A tyrosine on a short helix marks one side of the site studied here, with a stretch of nonpolar side chains nearby and charged residues around the edge. The target is a DUF402 domain-containing protein from Actinomycetes, and its partner is an 85-residue minibinder.

Target sequence: MLHRTGQWCPGRRVGEVVAYDVRILPEYQVVGRPTIDRSYLLLDQGIQLTRPVVFEGAVEGWWYVDLVEVEHTEAGLVVHDLYVDFLVPPGADRHFILDLDELGDALRDGKITPAQCATVLTTTQRFVDRHLRGSEEGSVDPPLQFPPASIAPLEALPCFLEPSGT

Starting binder: KSRRYGRYHLKRMKKVLEVLVEEAERDPEIDLVVRAWARDGSVVYEVRMEQGQLRRKLEGVKEWMEEMASRGLTLQVQGVPRRRR

Here is the predicted structure of the unmutated complex.
Amino acid sequence: MLHRTGQWCPGRRVGEVVAYDVRILPEYQVVGRPTIDRSYLLLDQGIQLTRPVVFEGAVEGWWYVDLVEVEHTEAGLVVHDLYVDFLVPPGADRHFILDLDELGDALRDGKITPAQCATVLTTTQRFVDRHLRGSEEGSVDPPLQFPPASIAPLEALPCFLEPSGT
Amino acid sequence: KSRRYGRYHLKRMKKVLEVLVEEAERDPEIDLVVRAWARDGSVVYEVRMEQGQLRRKLEGVKEWMEEMASRGLTLQVQGVPRRRR
């Protein structure tokens, strides 16, 4: 996997989900906290989830969700950001959709096509409906599961990165 | 490479701040503190955003965060009890 920071990251695929590990650069590591982020790419949904280890204090345990497009290359998978992101607190009783205005600007500036914009909007709505609806306070339906159950087998796997010996 | 990571971290923390401002506007008991520090603890800066001023200060604090990140400092946003006088 090529991380958006320009790092090639090792990972594993189970079904339609790819998990991969990225080592936090030393200058961004927090003493006493983990140093590796694991991201979960849901290939069939165009979504990537991360629980960033640098999220502390007010955002401890929050999930960062990216809308992404995956490019398959001979070197591996490349993840491309599609403007819209989510922040999802633990328990998923609320969520925050981010950068819809940047999506609109990109369309106006000709940086994306109307078809691409429509896809991003559809993916956004589907993600909310599939994973976040029913988890909000006051819902009469059972909460939807967040994070998606499909990532669980990959969450349990040992670190994909080599031990720090190099 | 460090620059790419720094910009990625900065982008995420600015988004976190925007969300926390929205949350704190609904809770009159909360102020926000944004901290910037060196990993070794040699430098710690902070900016407090008091209840009632959150939205007005938001853009200025984001610019400050950009400057702090350009110096290689790590960013944190924290909710704290409202200061009373």

All structures and binding effects below are computed predictions, and none comes from an experiment.

The binder's first helix lies along the site. Its Tyr5 meets that target tyrosine, Tyr28, while its Val16, Val19 and Leu20 cover a patch that includes target Phe55, Val59, Trp62 and Leu87. Each round makes one mutation in the best design so far and is judged against that design.

The first round makes Gly6Leu in the first helix, where the glycine backbone hydrogen-bonds to target Tyr28. Predicted binding is about the same, and glycine stays. Leucine rests against Tyr28 without the hydrogen bond, perhaps an even exchange.

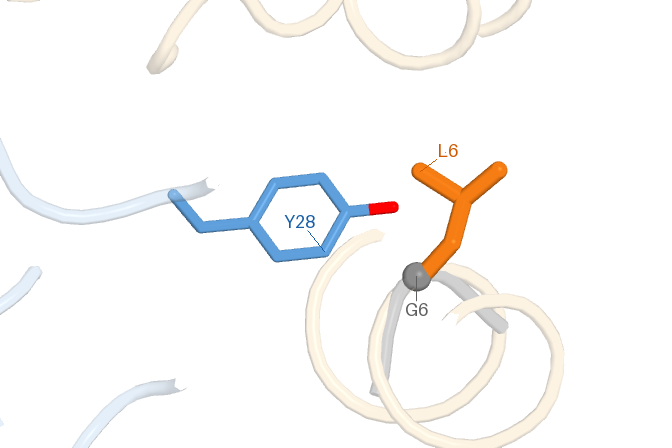
Gly6Leu beside target Tyr28, with the old residue in gray, the new one in orange and the target in blue. These views use one predicted model apiece and draw its polar contacts as dashes; a bond that most other predictions lack is treated as absent in the text.

Tyr5Phe removes the hydroxyl from a ring that lies against target Thr5, Ile24, Leu25 and Tyr28. The mutation is predicted to diminish binding and is dropped. The complex can no longer be modelled reliably, so although the hydroxyl seems to matter, its role cannot be read from the contacts.

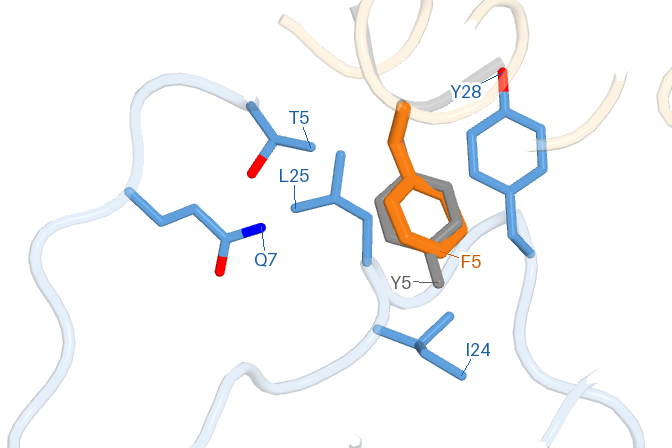
Tyr5Phe with target Thr5, Gln7, Ile24, Leu25 and Tyr28.

Farther along the helix, Glu22Gln neutralizes a residue with no lasting contact to the target. Predicted binding holds steady, and glutamate remains. Glutamine finds no partner either, suggesting that this charge matters little to the interface.

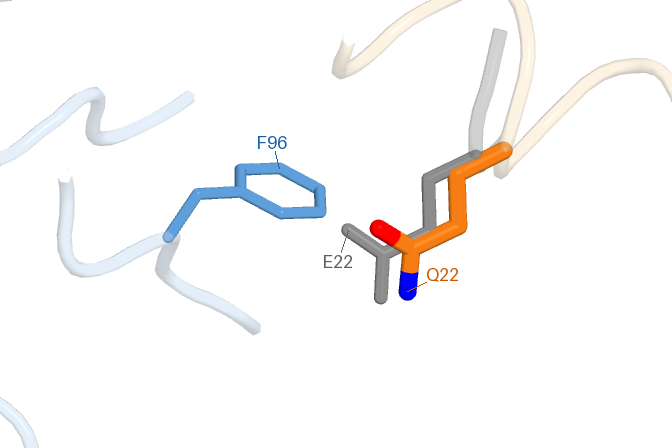
Glu22Gln with target Phe96.

Val16Ile adds one carbon to a side chain seated among target Phe55, Val59 and Leu87. This is predicted to diminish binding, so valine is kept. No dependable model of the complex emerges. The pocket may be too snug for isoleucine, but there are no contacts to confirm it.

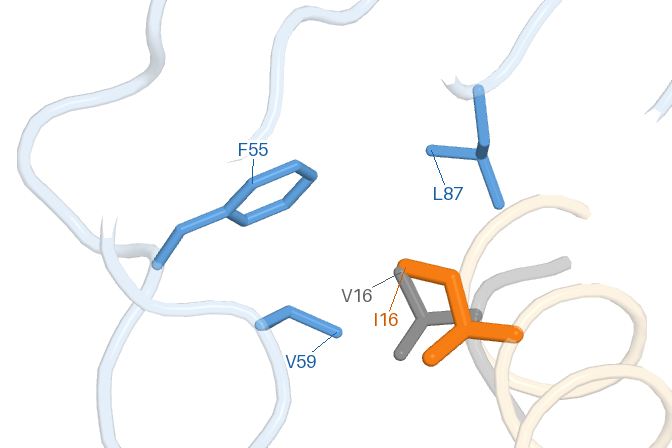
Val16Ile with target Phe55, Val59 and Leu87.

On the binder's first strand, Trp37Ile replaces a large ring that touches target Val30. The change is predicted to boost binding and is carried forward. Isoleucine only grazes target Glu56, while binder Gln78 comes against target Gly57 and binder Tyr8 leaves target Arg4. With so little direct contact, the gain may come from removing bulk and letting the sheet settle differently.

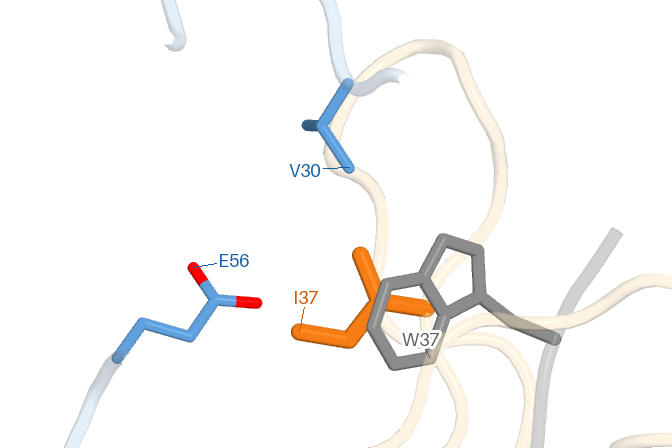
Trp37Ile with target Val30 and Glu56.

Lys1Arg exchanges positive side chains at the binder's amino terminus, where lysine has no regular target partner. There is little change in predicted binding, and lysine stays. Arginine merely brushes target Leu25, probably too lightly to count.

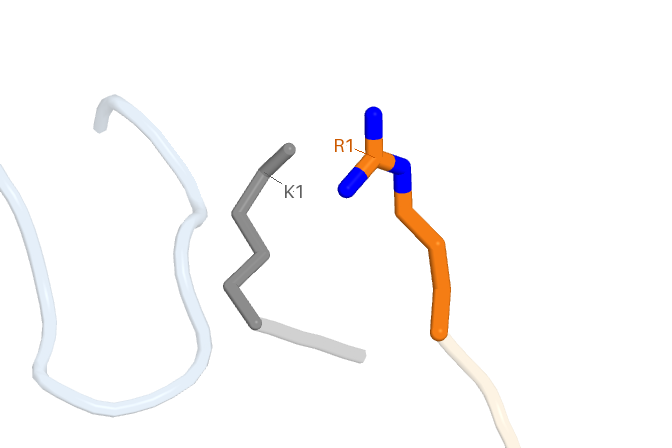
Lys1Arg, with the old binder superimposed on the new pose.

The next round, His9Leu, alters a first-helix residue lying against target Tyr28 and Val54. Leucine is predicted to boost binding and joins Ile37 in the best design so far. It keeps the contact with Tyr28, while binder Ser2 hydrogen-bonds to target Glu27 and binder Tyr8 returns to target Arg4. Leucine favors helices and has no polar side-chain atoms to bury, which may suit this largely nonpolar spot.

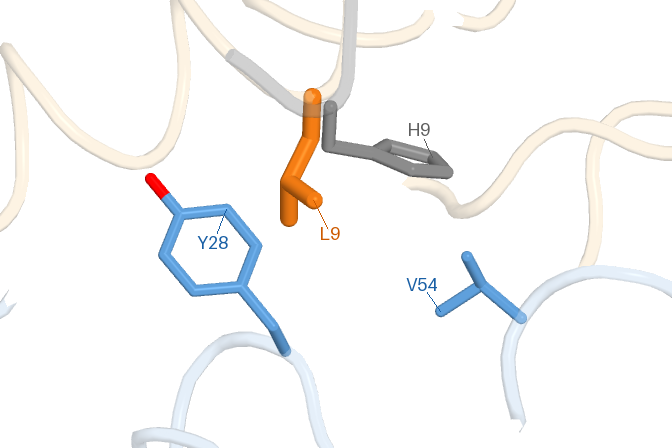
His9Leu with target Tyr28 and Val54.

Gln78Glu places a charge on the third strand, where glutamine touches target Gly57. Binding is predicted to be essentially unchanged, so glutamine is retained. Glutamate makes the same contact, which apparently does not depend on charge.

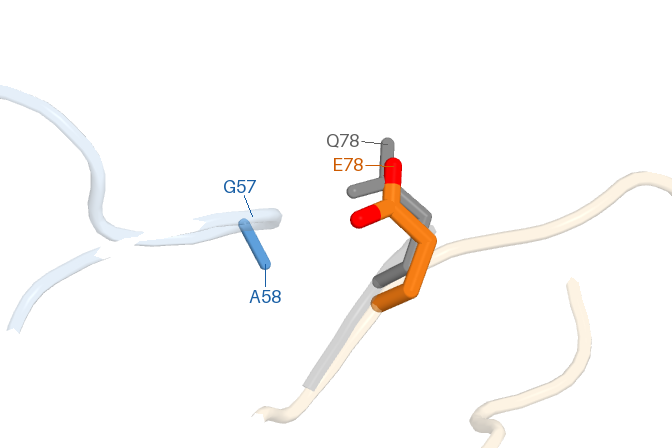
Gln78Glu with target Gly57 and Ala58.

On the same strand, Thr74Trp enlarges a residue that rests on target Val30. Predicted binding scarcely moves, and threonine stays. Yet tryptophan spreads across target Tyr28, Val30, Arg33, Val53, Val54 and Glu56, and hydrogen-bonds to Glu56. The cost of fitting the ring may cancel these gains; a broader footprint need not make a better design.

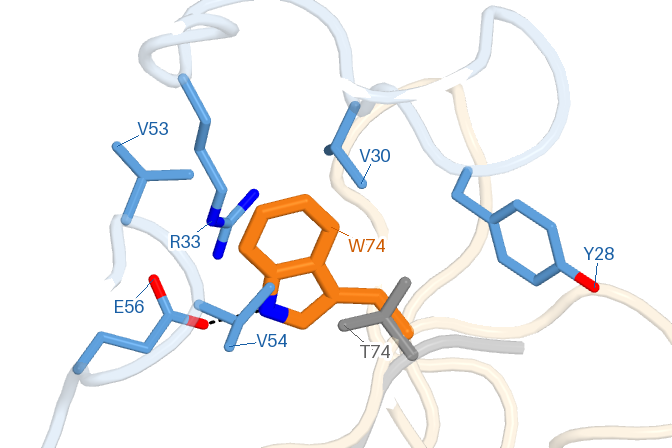
Thr74Trp with target Tyr28, Val30, Arg33, Val53, Val54 and Glu56.

Ala69Val lies in the second helix, where alanine makes no persistent contact with the target. The mutation is predicted to boost binding and is kept alongside Leu9 and Ile37. Valine leans on target Tyr28 and hydrogen-bonds to it through the backbone. Elsewhere, binder Tyr8 gains a hydrogen bond to target His3 and binder Met13 reaches target Val54, although binder Thr74 leaves target Val30. A little more nonpolar bulk probably helps the second helix enclose the target's tyrosine.

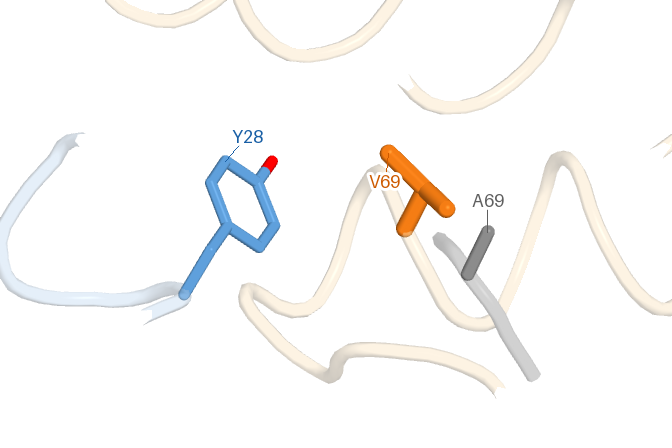
Ala69Val with target Tyr28.

Val77Glu changes a third-strand residue whose backbone hydrogen-bonds to the backbone of target Ala58. It is predicted to diminish binding sharply and is rejected. Glutamate holds no stable contact, binder Leu9 and Met13 both lose target Val54, and binder Arg39 loses its backbone bond to target Val31. Being charged and less suited to a strand than valine, glutamate may unseat this edge and shift the rest of the binder.

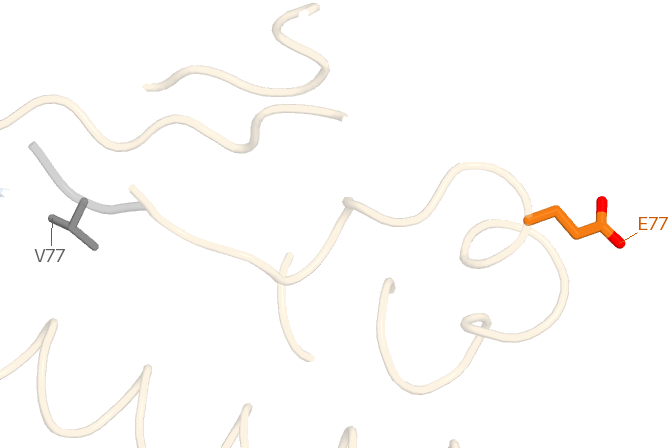
Val77Glu, with the old binder superimposed on the new pose.

Tyr5Arg puts a flexible, charged chain in place of the ring that meets target Thr5, Ile24, Leu25 and Tyr28. Predicted binding diminishes, and tyrosine stays. Of those partners arginine keeps only Thr5, hydrogen-bonding to its backbone. Taken with the phenylalanine result, this suggests that the position needs both the ring and its hydroxyl.

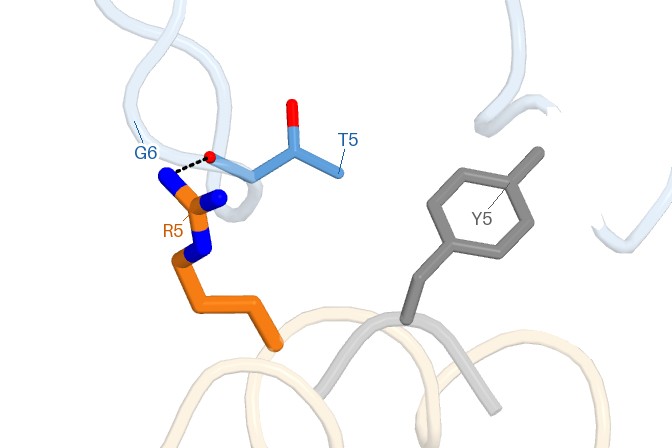
Tyr5Arg with target Thr5 and Gly6, the old binder overlaid on the new pose.

One turn along, Tyr8Glu replaces a ring that covers target His3, Arg4 and Thr5 and hydrogen-bonds to His3. The exchange is predicted to diminish binding and is set aside. Glutamate forms a salt bridge with target Arg4, and binder Lys11 switches from target Asp81 to Glu102. The new ion pair seems a poor substitute for the ring's broad contact and hydrogen bond.

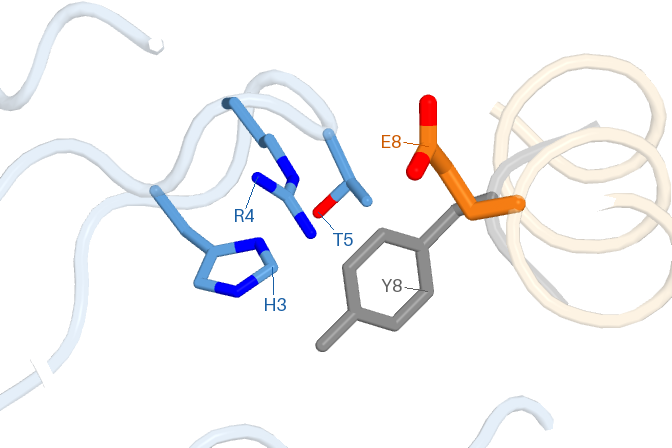
Tyr8Glu with target His3, Arg4 and Thr5.

Val77Tyr brings an aromatic side chain to the residue paired, backbone to backbone, with target Ala58. Tyrosine is predicted to diminish binding, so valine remains. The backbone bond survives, but binder Gln78 loses target Gly57 and binder Lys11 loses its salt bridge to target Asp81. Both replacements at position 77 are consistent with a preference for a compact, branched side chain.

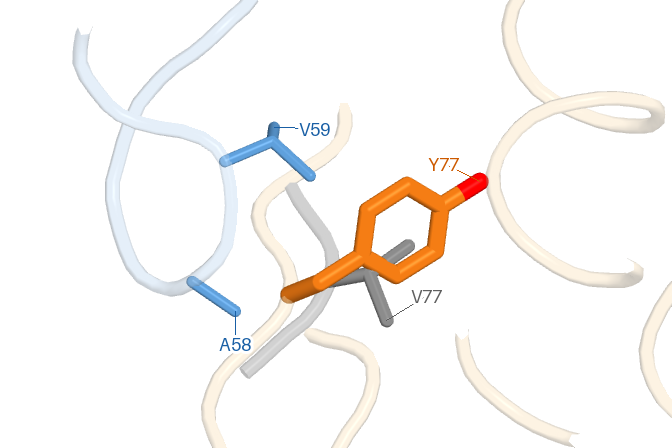
Val77Tyr with target Ala58 and Val59.

In the middle of the first helix, Met13Gln puts an amide where methionine lies against target Val54 and Phe55. The predicted result is greatly diminished binding, and the mutation is discarded. Glutamine hydrogen-bonds to the Val54 backbone but gives up the nonpolar contacts. Hydrogen bonds from binder Arg39 to target Pro26 and from binder Val69 to target Tyr28 also disappear, so methionine may help seat the wider interface.

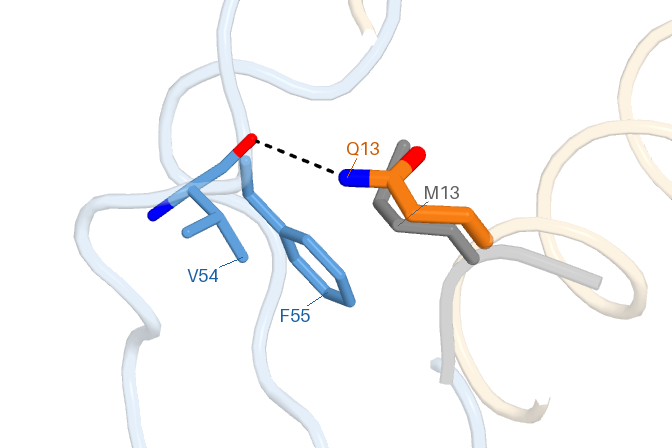
Met13Gln with target Val54 and Phe55.

Val43Thr introduces a hydroxyl in a binder loop, at a residue with no sustained target contact. The predicted effect is negligible, and valine stays. Threonine likewise does not engage the target, which probably explains the tolerance.

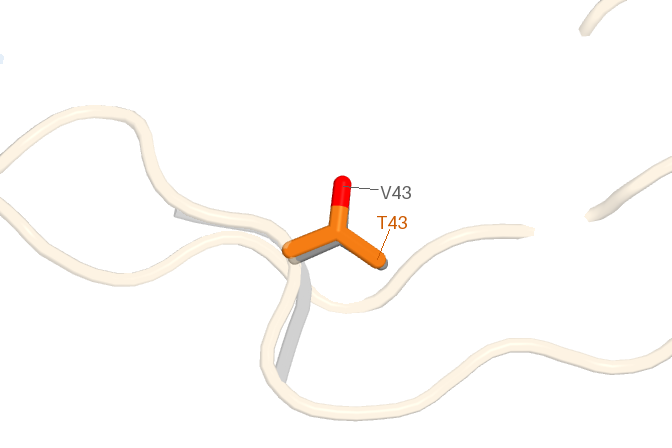
Close-up of Val43Thr in the binder.

Leu9Glu introduces a charge where leucine now touches both target Tyr28 and Val54. It is predicted to diminish binding, and leucine is retained. Glutamate loses Tyr28 and only skims Val54, while the neighboring binder Tyr8 lets go of target His3. Leucine's advantage over both histidine and glutamate points to a preference for nonpolar side chains here.

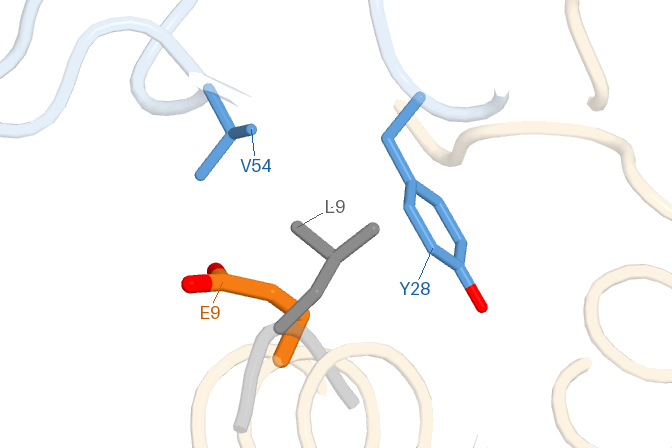
Leu9Glu with target Tyr28 and Val54.

Met13Glu substitutes a carboxylate for the methionine resting on target Val54 and Phe55. This mutation is predicted to diminish binding severely and is not kept. Glutamate makes no lasting contact, binder Tyr5 loses target Ile24, and binder Tyr8 loses its hydrogen bond to target His3. As with glutamine, the likely problem is a polar group facing a nonpolar surface.

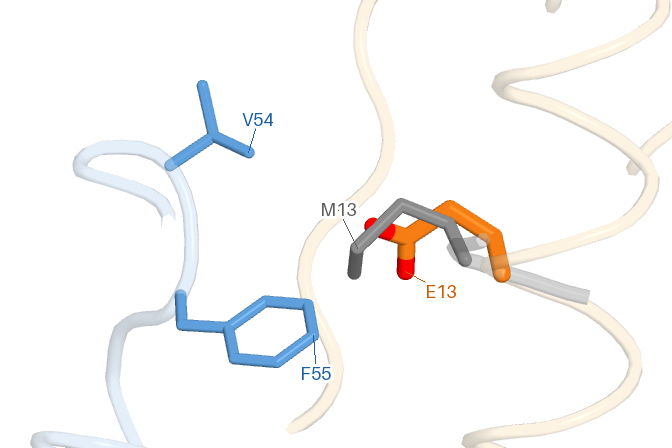
Met13Glu with target Val54 and Phe55.

The best design overall combines His9Leu, Trp37Ile and Ala69Val. It is predicted to bind far better than the starting binder, and its interface is modelled with confidence.

Final binder: KSRRYGRYLLKRMKKVLEVLVEEAERDPEIDLVVRAIARDGSVVYEVRMEQGQLRRKLEGVKEWMEEMVSRGLTLQVQGVPRRRR

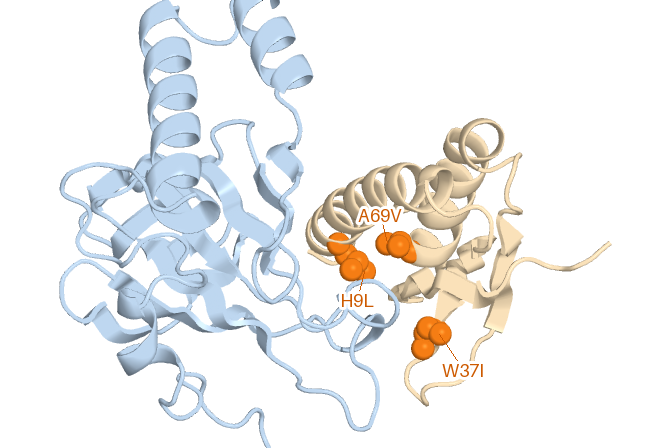
The final complex, with the target in pale blue, the binder in pale orange and the side chains that differ from the start as orange spheres.

For this target, the predictions favor a helix with tyrosines at binder positions 5 and 8, the first reaching from target Thr5 to Tyr28 and the second covering target His3 to Thr5. A nonpolar face follows: leucine at 9 against target Tyr28 and Val54, methionine at 13 against Val54 and Phe55, and valine, in preference to isoleucine, at 16. Binder Val19 and Leu20 extend that face. Binder Lys11, Arg12, Lys15 and Glu23 border it with modelled salt bridges to target Asp81, Asp66, Asp99 and Arg94, respectively, though none of these six binder positions is varied here.

Beyond that helix, the predictions favor valine at binder position 69 against target Tyr28, isoleucine over tryptophan at 37, and valine at 77, where the backbone pairs with target Ala58. They argue against polar or charged side chains at 9 and 13, glutamate or tyrosine at 77, and trading either helix tyrosine for a charge. The mutations tried at binder positions 1, 6, 22, 43, 74 and 78 make little predicted difference, even when they add contacts.